# Side-chain changes in a nanobody designed against acylphosphatase

The target was acylphosphatase from Fundicoccus ignavus: METYQIIVKGRVQGVGYRAHIYQNASQKDLHGNVRNLSDGSVQIILQGTEEDLKKMLQIVHKKAHPFMNAQHVDTKTIPSVKEYNDFSIIY

Starting nanobody (both chains numbered sequentially): QVQLQESGGGLVQAGGSLRLSCAASRSTGKMEFANWYRQPPGMQRELVATINSDDKTIYADSVKGRFTISRDRARNTVYLQMNSLKPEDTGVYYCNALLQLEDGDPDLFYWGQGTQVTVSS

A model of the two together, with the target as the first chain:
Amino acid sequence: METYQIIVKGRVQGVGYRAHIYQNASQKDLHGNVRNLSDGSVQIILQGTEEDLKKMLQIVHKKAHPFMNAQHVDTKTIPSVKEYNDFSIIY
Amino acid sequence: QVQLQESGGGLVQAGGSLRLSCAASRSTGKMEFANWYRQPPGMQRELVATINSDDKTIYADSVKGRFTISRDRARNTVYLQMNSLKPEDTGVYYCNALLQLEDGDPDLFYWGQGTQVTVSS
Repeated sequence: METYQIIVKGRVQGVGYRAHIYQNASQKDLHGNVRNLSDGSVQIILQGTEEDLKKMLQIVHKKAHPFMNAQHVDTKTIPSVKEYNDFSIIY
Repeated sequence: QVQLQESGGGLVQAGGSLRLSCAASRSTGKMEFANWYRQPPGMQRELVATINSDDKTIYADSVKGRFTISRDRARNTVYLQMNSLKPEDTGVYYCNALLQLEDGDPDLFYWGQGTQVTVSS
């Protein structure tokens, strides 16, 4: 059980990207959250296994439409200081 | 409950035209983005056309110059005008849209149930 921080850069704000991540993550019972960052990127927090990370990365690279594009994805493990029991959008 | 309803599909001869419509059936939500997808027989669903909140459009190469996506904001409806239809355009056409619902609800993507388009040679 790990906690992952995933930072997504590209055309990912103002295009429904958080909705895309939220809906797909919820359908797969993934735990964590997604939020916009002030630099125009999107942060995803994912708590789970490496298998869960693989599922999330597939979602991250999928496009709901062509105006949406994940150009650069950076993933790292962070300390598990909190337990996540659902997936949410943070505004 | 929010639902997208497609209409306008049918059987048409090659070279003919159809106009598809997609409307929220009982929603006051605004369509921010709308997409048309199609699923040809025995193939995976593929994007056909997209219209964003600023009415900018993107098309699949296979339909450029023949299909036009447009929107009527007053009717909260998106359209796909399909001209010069070919047998390879045959498939189930799906509407997919990002809806801004009531205050407090998250903006989410919704799918219609699909409408069949059959183009005979």

All structures and effects on binding were computed, not measured.

## Step 1: F33L, K56P, L98N and F109Y

With F33L, K56P, L98N and F109Y together, predicted binding was much weaker. Originally, F33 in CDR1 met target V15, H65 and F67, and K56 in CDR2 met target F67. In CDR3, L98 touched target G16, while F109 lay against target G16, A19, H20, A64 and H65. The variant could not be placed reliably, and no single mutation could be blamed.

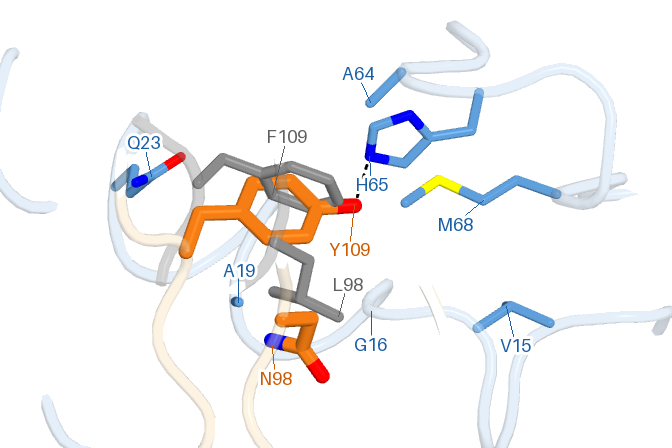
F109Y and L98N near target G16, A19 and H65, with old side chains gray, new ones orange and target residues blue. The close-ups each come from a single predicted structure, whose polar contacts are dashed; the text goes by what most predictions agree on, which may be fewer bonds.

## Step 2: N35Y

N35Y in CDR1 ranked far worse than the starting design. The asparagine had hydrogen-bonded to the backbone of target A64, whereas the tyrosine variant gave no dependable complex. A large ring may not have fitted so close to the target loop.

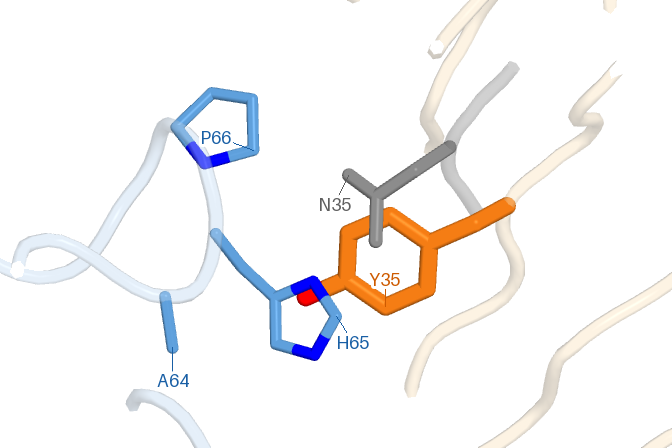
N35Y beside target A64, H65 and P66.

## Step 3: N52W

The CDR2 mutation N52W was predicted to be very harmful. N52 had rested against target F67. Tryptophan offers more surface for aromatic packing, but the model found no convincing arrangement, perhaps because the surrounding side chains left too little room.

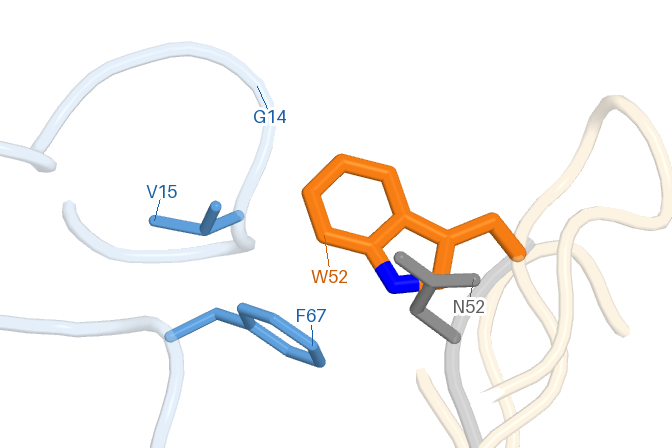
N52W with target G14, V15 and F67.

## Step 4: D107E

D107E in CDR3 was predicted to strengthen binding greatly and became the current lead. Both acidic residues only grazed target A19 and Y91, although binder F33 gained a contact with target G14. The extra methylene preserved the charge and may have let the loop settle differently, but the contacts did not explain so large an effect.

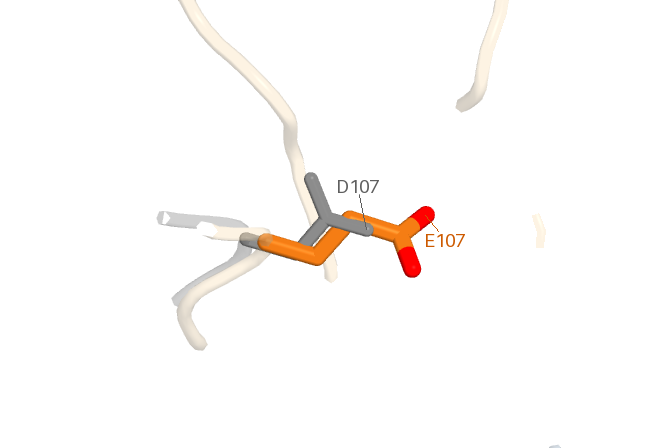
D107E, with no target residue close enough to be drawn.

## Step 5: N52W with E107

Added to the current lead, N52W ranked far worse. The asparagine's contact with target F67 again gave way to an uncertain complex, so E107 was not enough to make tryptophan acceptable.

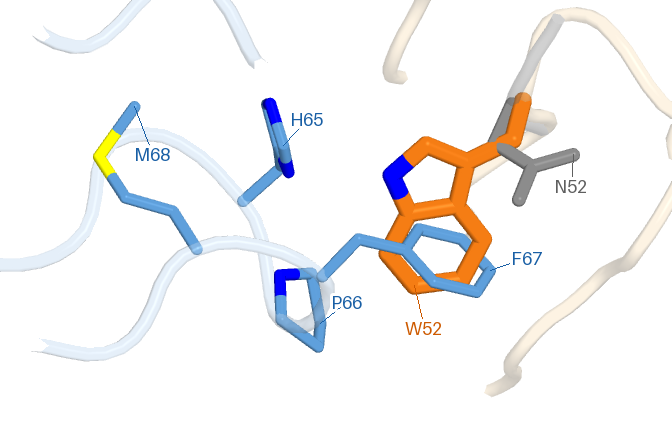
N52W laid onto the earlier design's pose, near target H65, P66, F67 and M68.

## Step 6: L108M

Predicted binding was much weaker with L108M in CDR3. Leucine had covered A19, Y22 and Q23 on the target helix. Methionine kept Y22 and Q23 but released A19, and binder F109 lost target A64. In this setting, the flexible, unbranched chain may have anchored the loop less well.

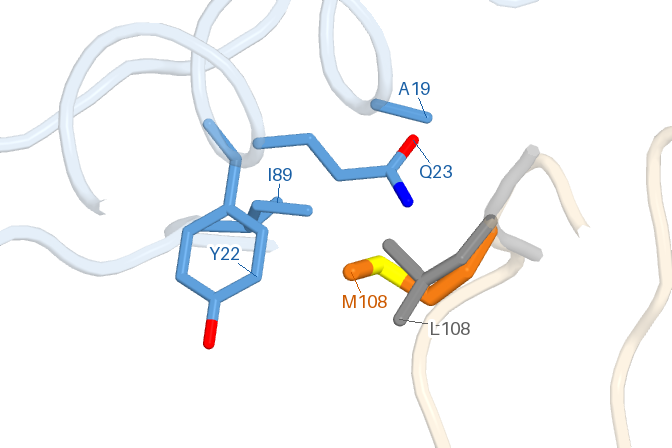
L108M beside target A19, Y22, Q23 and I89.

## Step 7: F109L

F109L was predicted to weaken binding sharply. The phenylalanine had lain against target G16, A19, A64 and H65, with its backbone hydrogen-bonded to target Q23. The leucine variant had no reliable binding mode, suggesting that the site needed a broad ring as well as hydrophobicity.

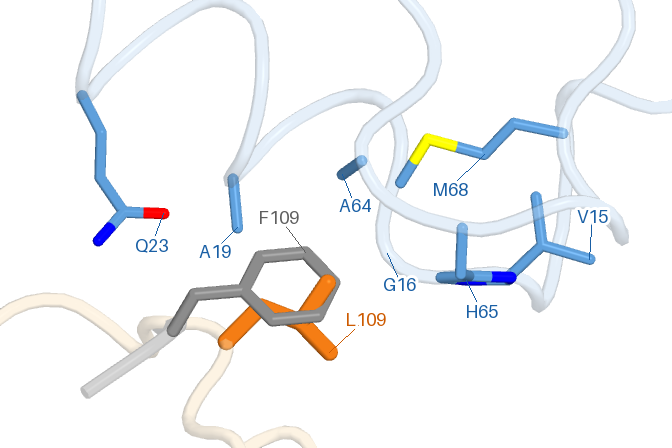
F109L among target G16, A19, Q23, A64 and H65.

## Step 8: P106W

P106W in CDR3 ranked far below the current lead. Proline had touched target Y91, whereas tryptophan reached target Y22 and I89, and binder D105 gained a backbone hydrogen bond to target Y91. However, binder F33 lost target G14 and binder L108 lost target A19. Removing proline's rigidity may have cost more than the new contacts supplied.

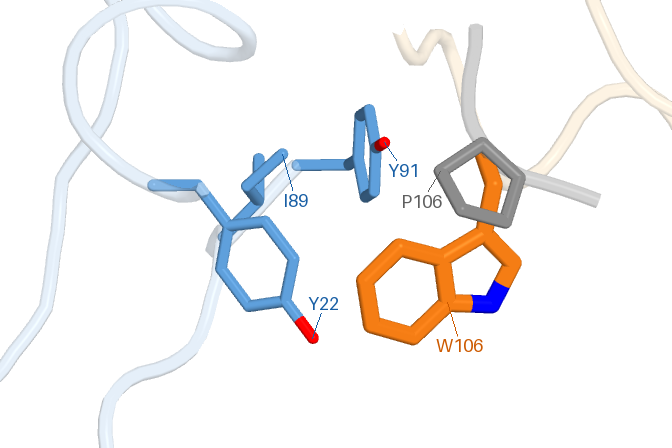
P106W with target Y22, I89 and Y91.

## Step 9: L108G

L108G was predicted to be highly harmful. Leucine's packing against target A19, Y22 and Q23 shrank to marginal contact with A19 and Q23. Binder L98 and F109 both left target G16, and the hydrogen bond to the target A64 backbone passed from binder Y37 to N35. New contacts, from P106 to target Y22 and F109 to target M68, apparently could not make up for the missing side chain.

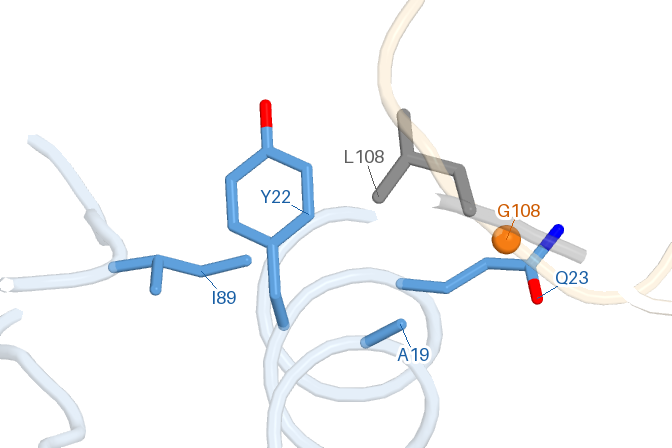
L108G near target A19, Y22, Q23 and I89.

## Step 10: F109W

F109W ranked better and was carried forward. Tryptophan retained target G16, A19 and H65 and the backbone hydrogen bond to target Q23, exchanged target A64 for H20, and added a hydrogen bond to the target G16 backbone. Binder F33 lost target G14. The indole combines a broad face with an NH donor that phenylalanine lacks, a plausible source of the gain.

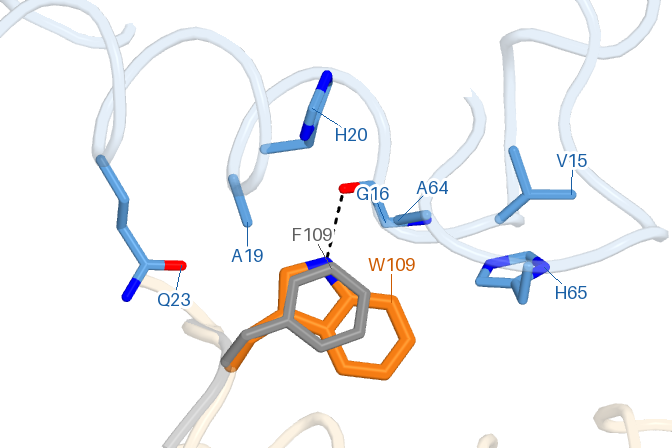
F109W among target G16, A19, H20, Q23 and H65.

## Step 11: F33I, N35V, N52W and L108M

Together, F33I, N35V, N52W and L108M were predicted to be helpful, and the variant became the current lead. I33 kept target V15 but gave up H65 and F67. V35 packed against target F67, whereas N35 had only brushed target H65. W52 added target V15 to the existing F67 contact, and M108 held target Y22 and Q23 without A19.

In the framework, Y37 moved its hydrogen bond from the target A64 backbone to H65, and L47 gained target F67. Binder T50 lost target P66 and F67. N52W and L108M had each ranked far worse alone, so their effects appeared to depend on context. The smaller I33 may have made room for W52, but no mutation's contribution was isolated.

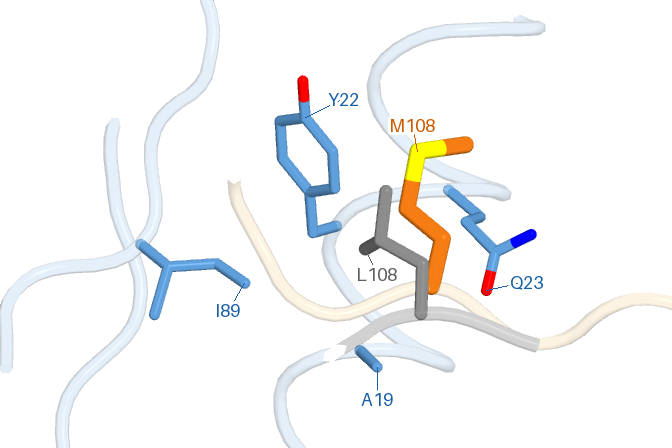
L108M beside target A19, Y22, Q23 and I89.

## Step 12: N96S

N96S in CDR3 was predicted to weaken binding. Asparagine had both packed against and hydrogen-bonded to target H65, which the shorter serine scarcely reached. Binder Y37 gained target P66 and binder W111 gained target H65, while L47 lost target F67. The amide's reach probably mattered, since polarity alone did not preserve the bond.

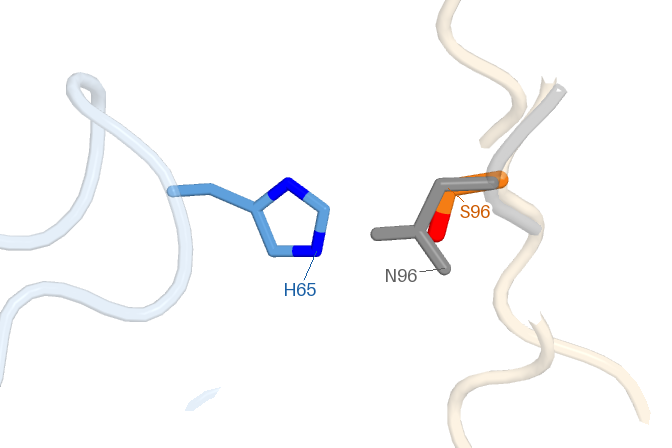
N96S next to target H65.

## Step 13: M108F

With M108F, the design ranked far worse. The ring kept target Q23 but traded Y22 for A19. Binder P106 moved from target Y22 to I89, N96 lost its packing against target H65, and T50 replaced L47 against target F67. A rigid ring may have displaced CDR3 from its seat on the helix.

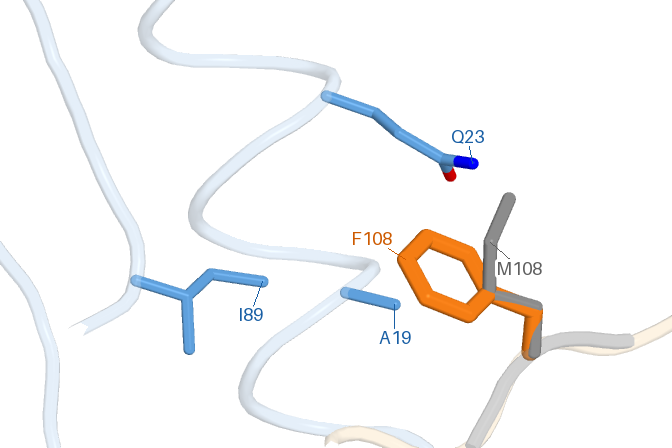
M108F near target A19, Q23 and I89, with the old binder laid onto the new pose.

## Step 14: W109Q

W109Q made predicted binding much weaker. In the current lead, tryptophan touched target G16, A19, H65, F67 and M68 and hydrogen-bonded to the G16 backbone. Glutamine can also donate a hydrogen bond, but this variant could not be positioned with confidence. As with leucine, the missing aromatic surface was a likely cause.

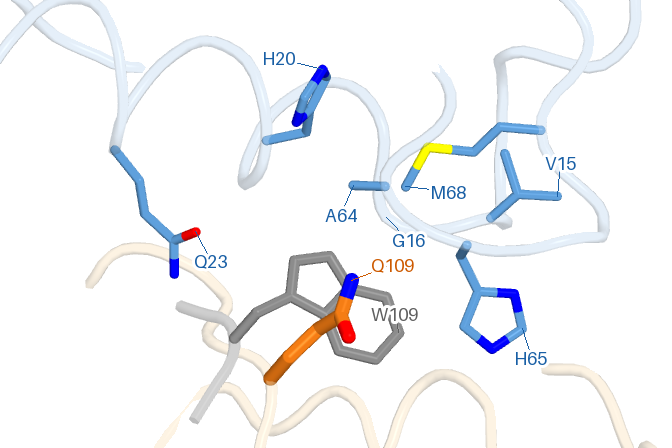
W109Q among target G16, Q23, H65 and M68.

## Step 15: I33Y, N96T, L98Y and P106F

The combination of I33Y, N96T, L98Y and P106F was predicted to be very harmful. It replaced the residues meeting target V15 (I33), H65 (N96) and Y22 (P106), along with L98, which skimmed target G16 and A19. No trustworthy complex emerged. Crowding by the added rings or loss of the N96 amide could have contributed, but these effects were not separable.

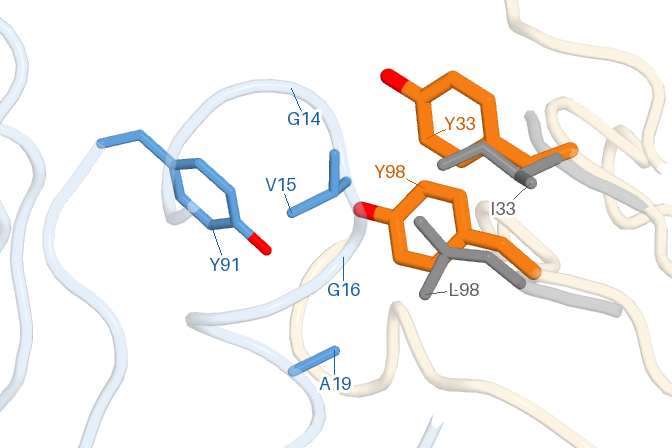
I33Y and L98Y laid onto the earlier design's pose, near target G14, V15, G16 and A19.

## Step 16: N96E, L98K, D105E and E107K

N96E, L98K, D105E and E107K together ranked far worse than the current lead. Beforehand, N96 had bonded to target H65, L98 had lain at the edge of target G16 and A19, D105 had made no lasting contact, and the E107 backbone had bonded to target Y91. The variant's placement was unresolved. New charges at 96 and 98 may have been costly to bury, although the charge reversal at 107 could also have mattered.

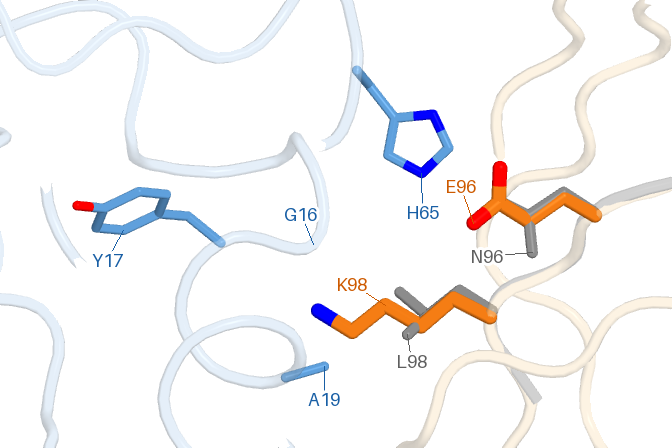
N96E and L98K laid onto the earlier design's pose, near target G16, Y17, A19 and H65.

## Step 17: M108Q

Predicted binding fell steeply with M108Q. Methionine had packed against target Y22 and Q23, whereas glutamine touched A19 and hydrogen-bonded to Q23. The nanobody shifted: Y37 lost target H65, I33 moved from target V15 to F67, T50 gained target F67 and L98 gained target V15. The new hydrogen bond apparently did not compensate for lost nonpolar contact with target Y22.

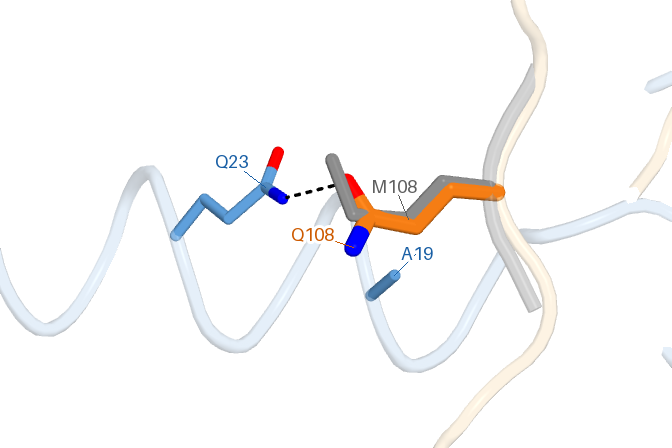
M108Q near target A19 and Q23, with the old binder laid onto the new pose.

## Step 18: W52F

W52F was predicted to strengthen binding and was retained. Phenylalanine gave up target V15 but kept F67. Binder T50 and I58 gained target F67 and V35 gained target H65, while W109 lost target F67. The smaller ring may have allowed CDR2 to close more snugly around that target side chain.

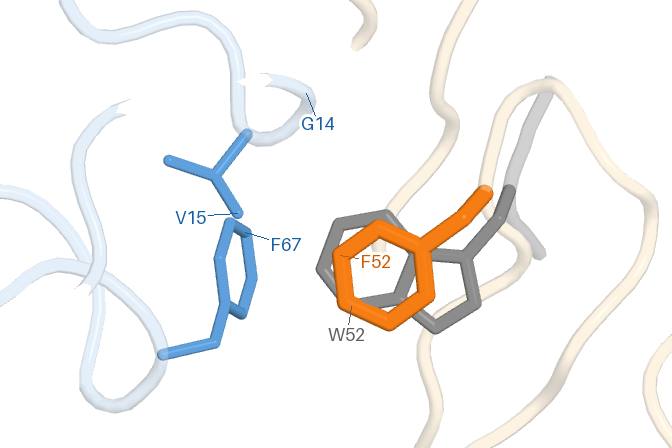
W52F with target G14, V15 and F67.

## The final design

The best design carried F33I, N35V, N52F, D107E, L108M and F109W. It ranked far better than the start, and its interface was predicted with confidence.

Final sequence: QVQLQESGGGLVQAGGSLRLSCAASRSTGKMEIAVWYRQPPGMQRELVATIFSDDKTIYADSVKGRFTISRDRARNTVYLQMNSLKPEDTGVYYCNALLQLEDGDPEMWYWGQGTQVTVSS

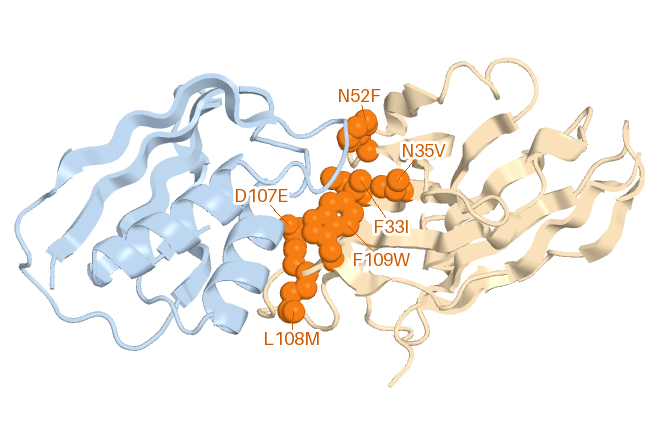
The final complex, with the target pale blue, the binder pale orange and side chains that differ from the start as orange spheres.

## What the predictions favored

At the target's H65–F67 loop, the predictions favored a largely nonpolar cradle. Binder V35, L47, T50, F52 and I58 surrounded target F67, with I33 against target V15 nearby. Binder Y37 and N96 supplied hydrogen bonds to target H65. Serine at 96 and tyrosine at 35 were disfavored. At 52, phenylalanine was preferred to tryptophan, which ranked well only alongside other mutations.

Between that loop and the target helix, the predictions favored a large aromatic residue at binder position 109. Tryptophan ranked best, bonding to the target G16 backbone while covering target A19, H65 and M68, whereas leucine and glutamine ranked poorly.

Against target Y22 and Q23, binder position 108 did best with a nonpolar, non-aromatic chain, leucine or methionine depending on context, rather than glycine, phenylalanine or glutamine. Proline was preferred to tryptophan at 106, and glutamate to aspartate at 107, although the contacts left the latter preference unexplained. Adding several rings or charges at once was disfavored, and an extra hydrogen bond did not improve predicted binding when established packing was lost.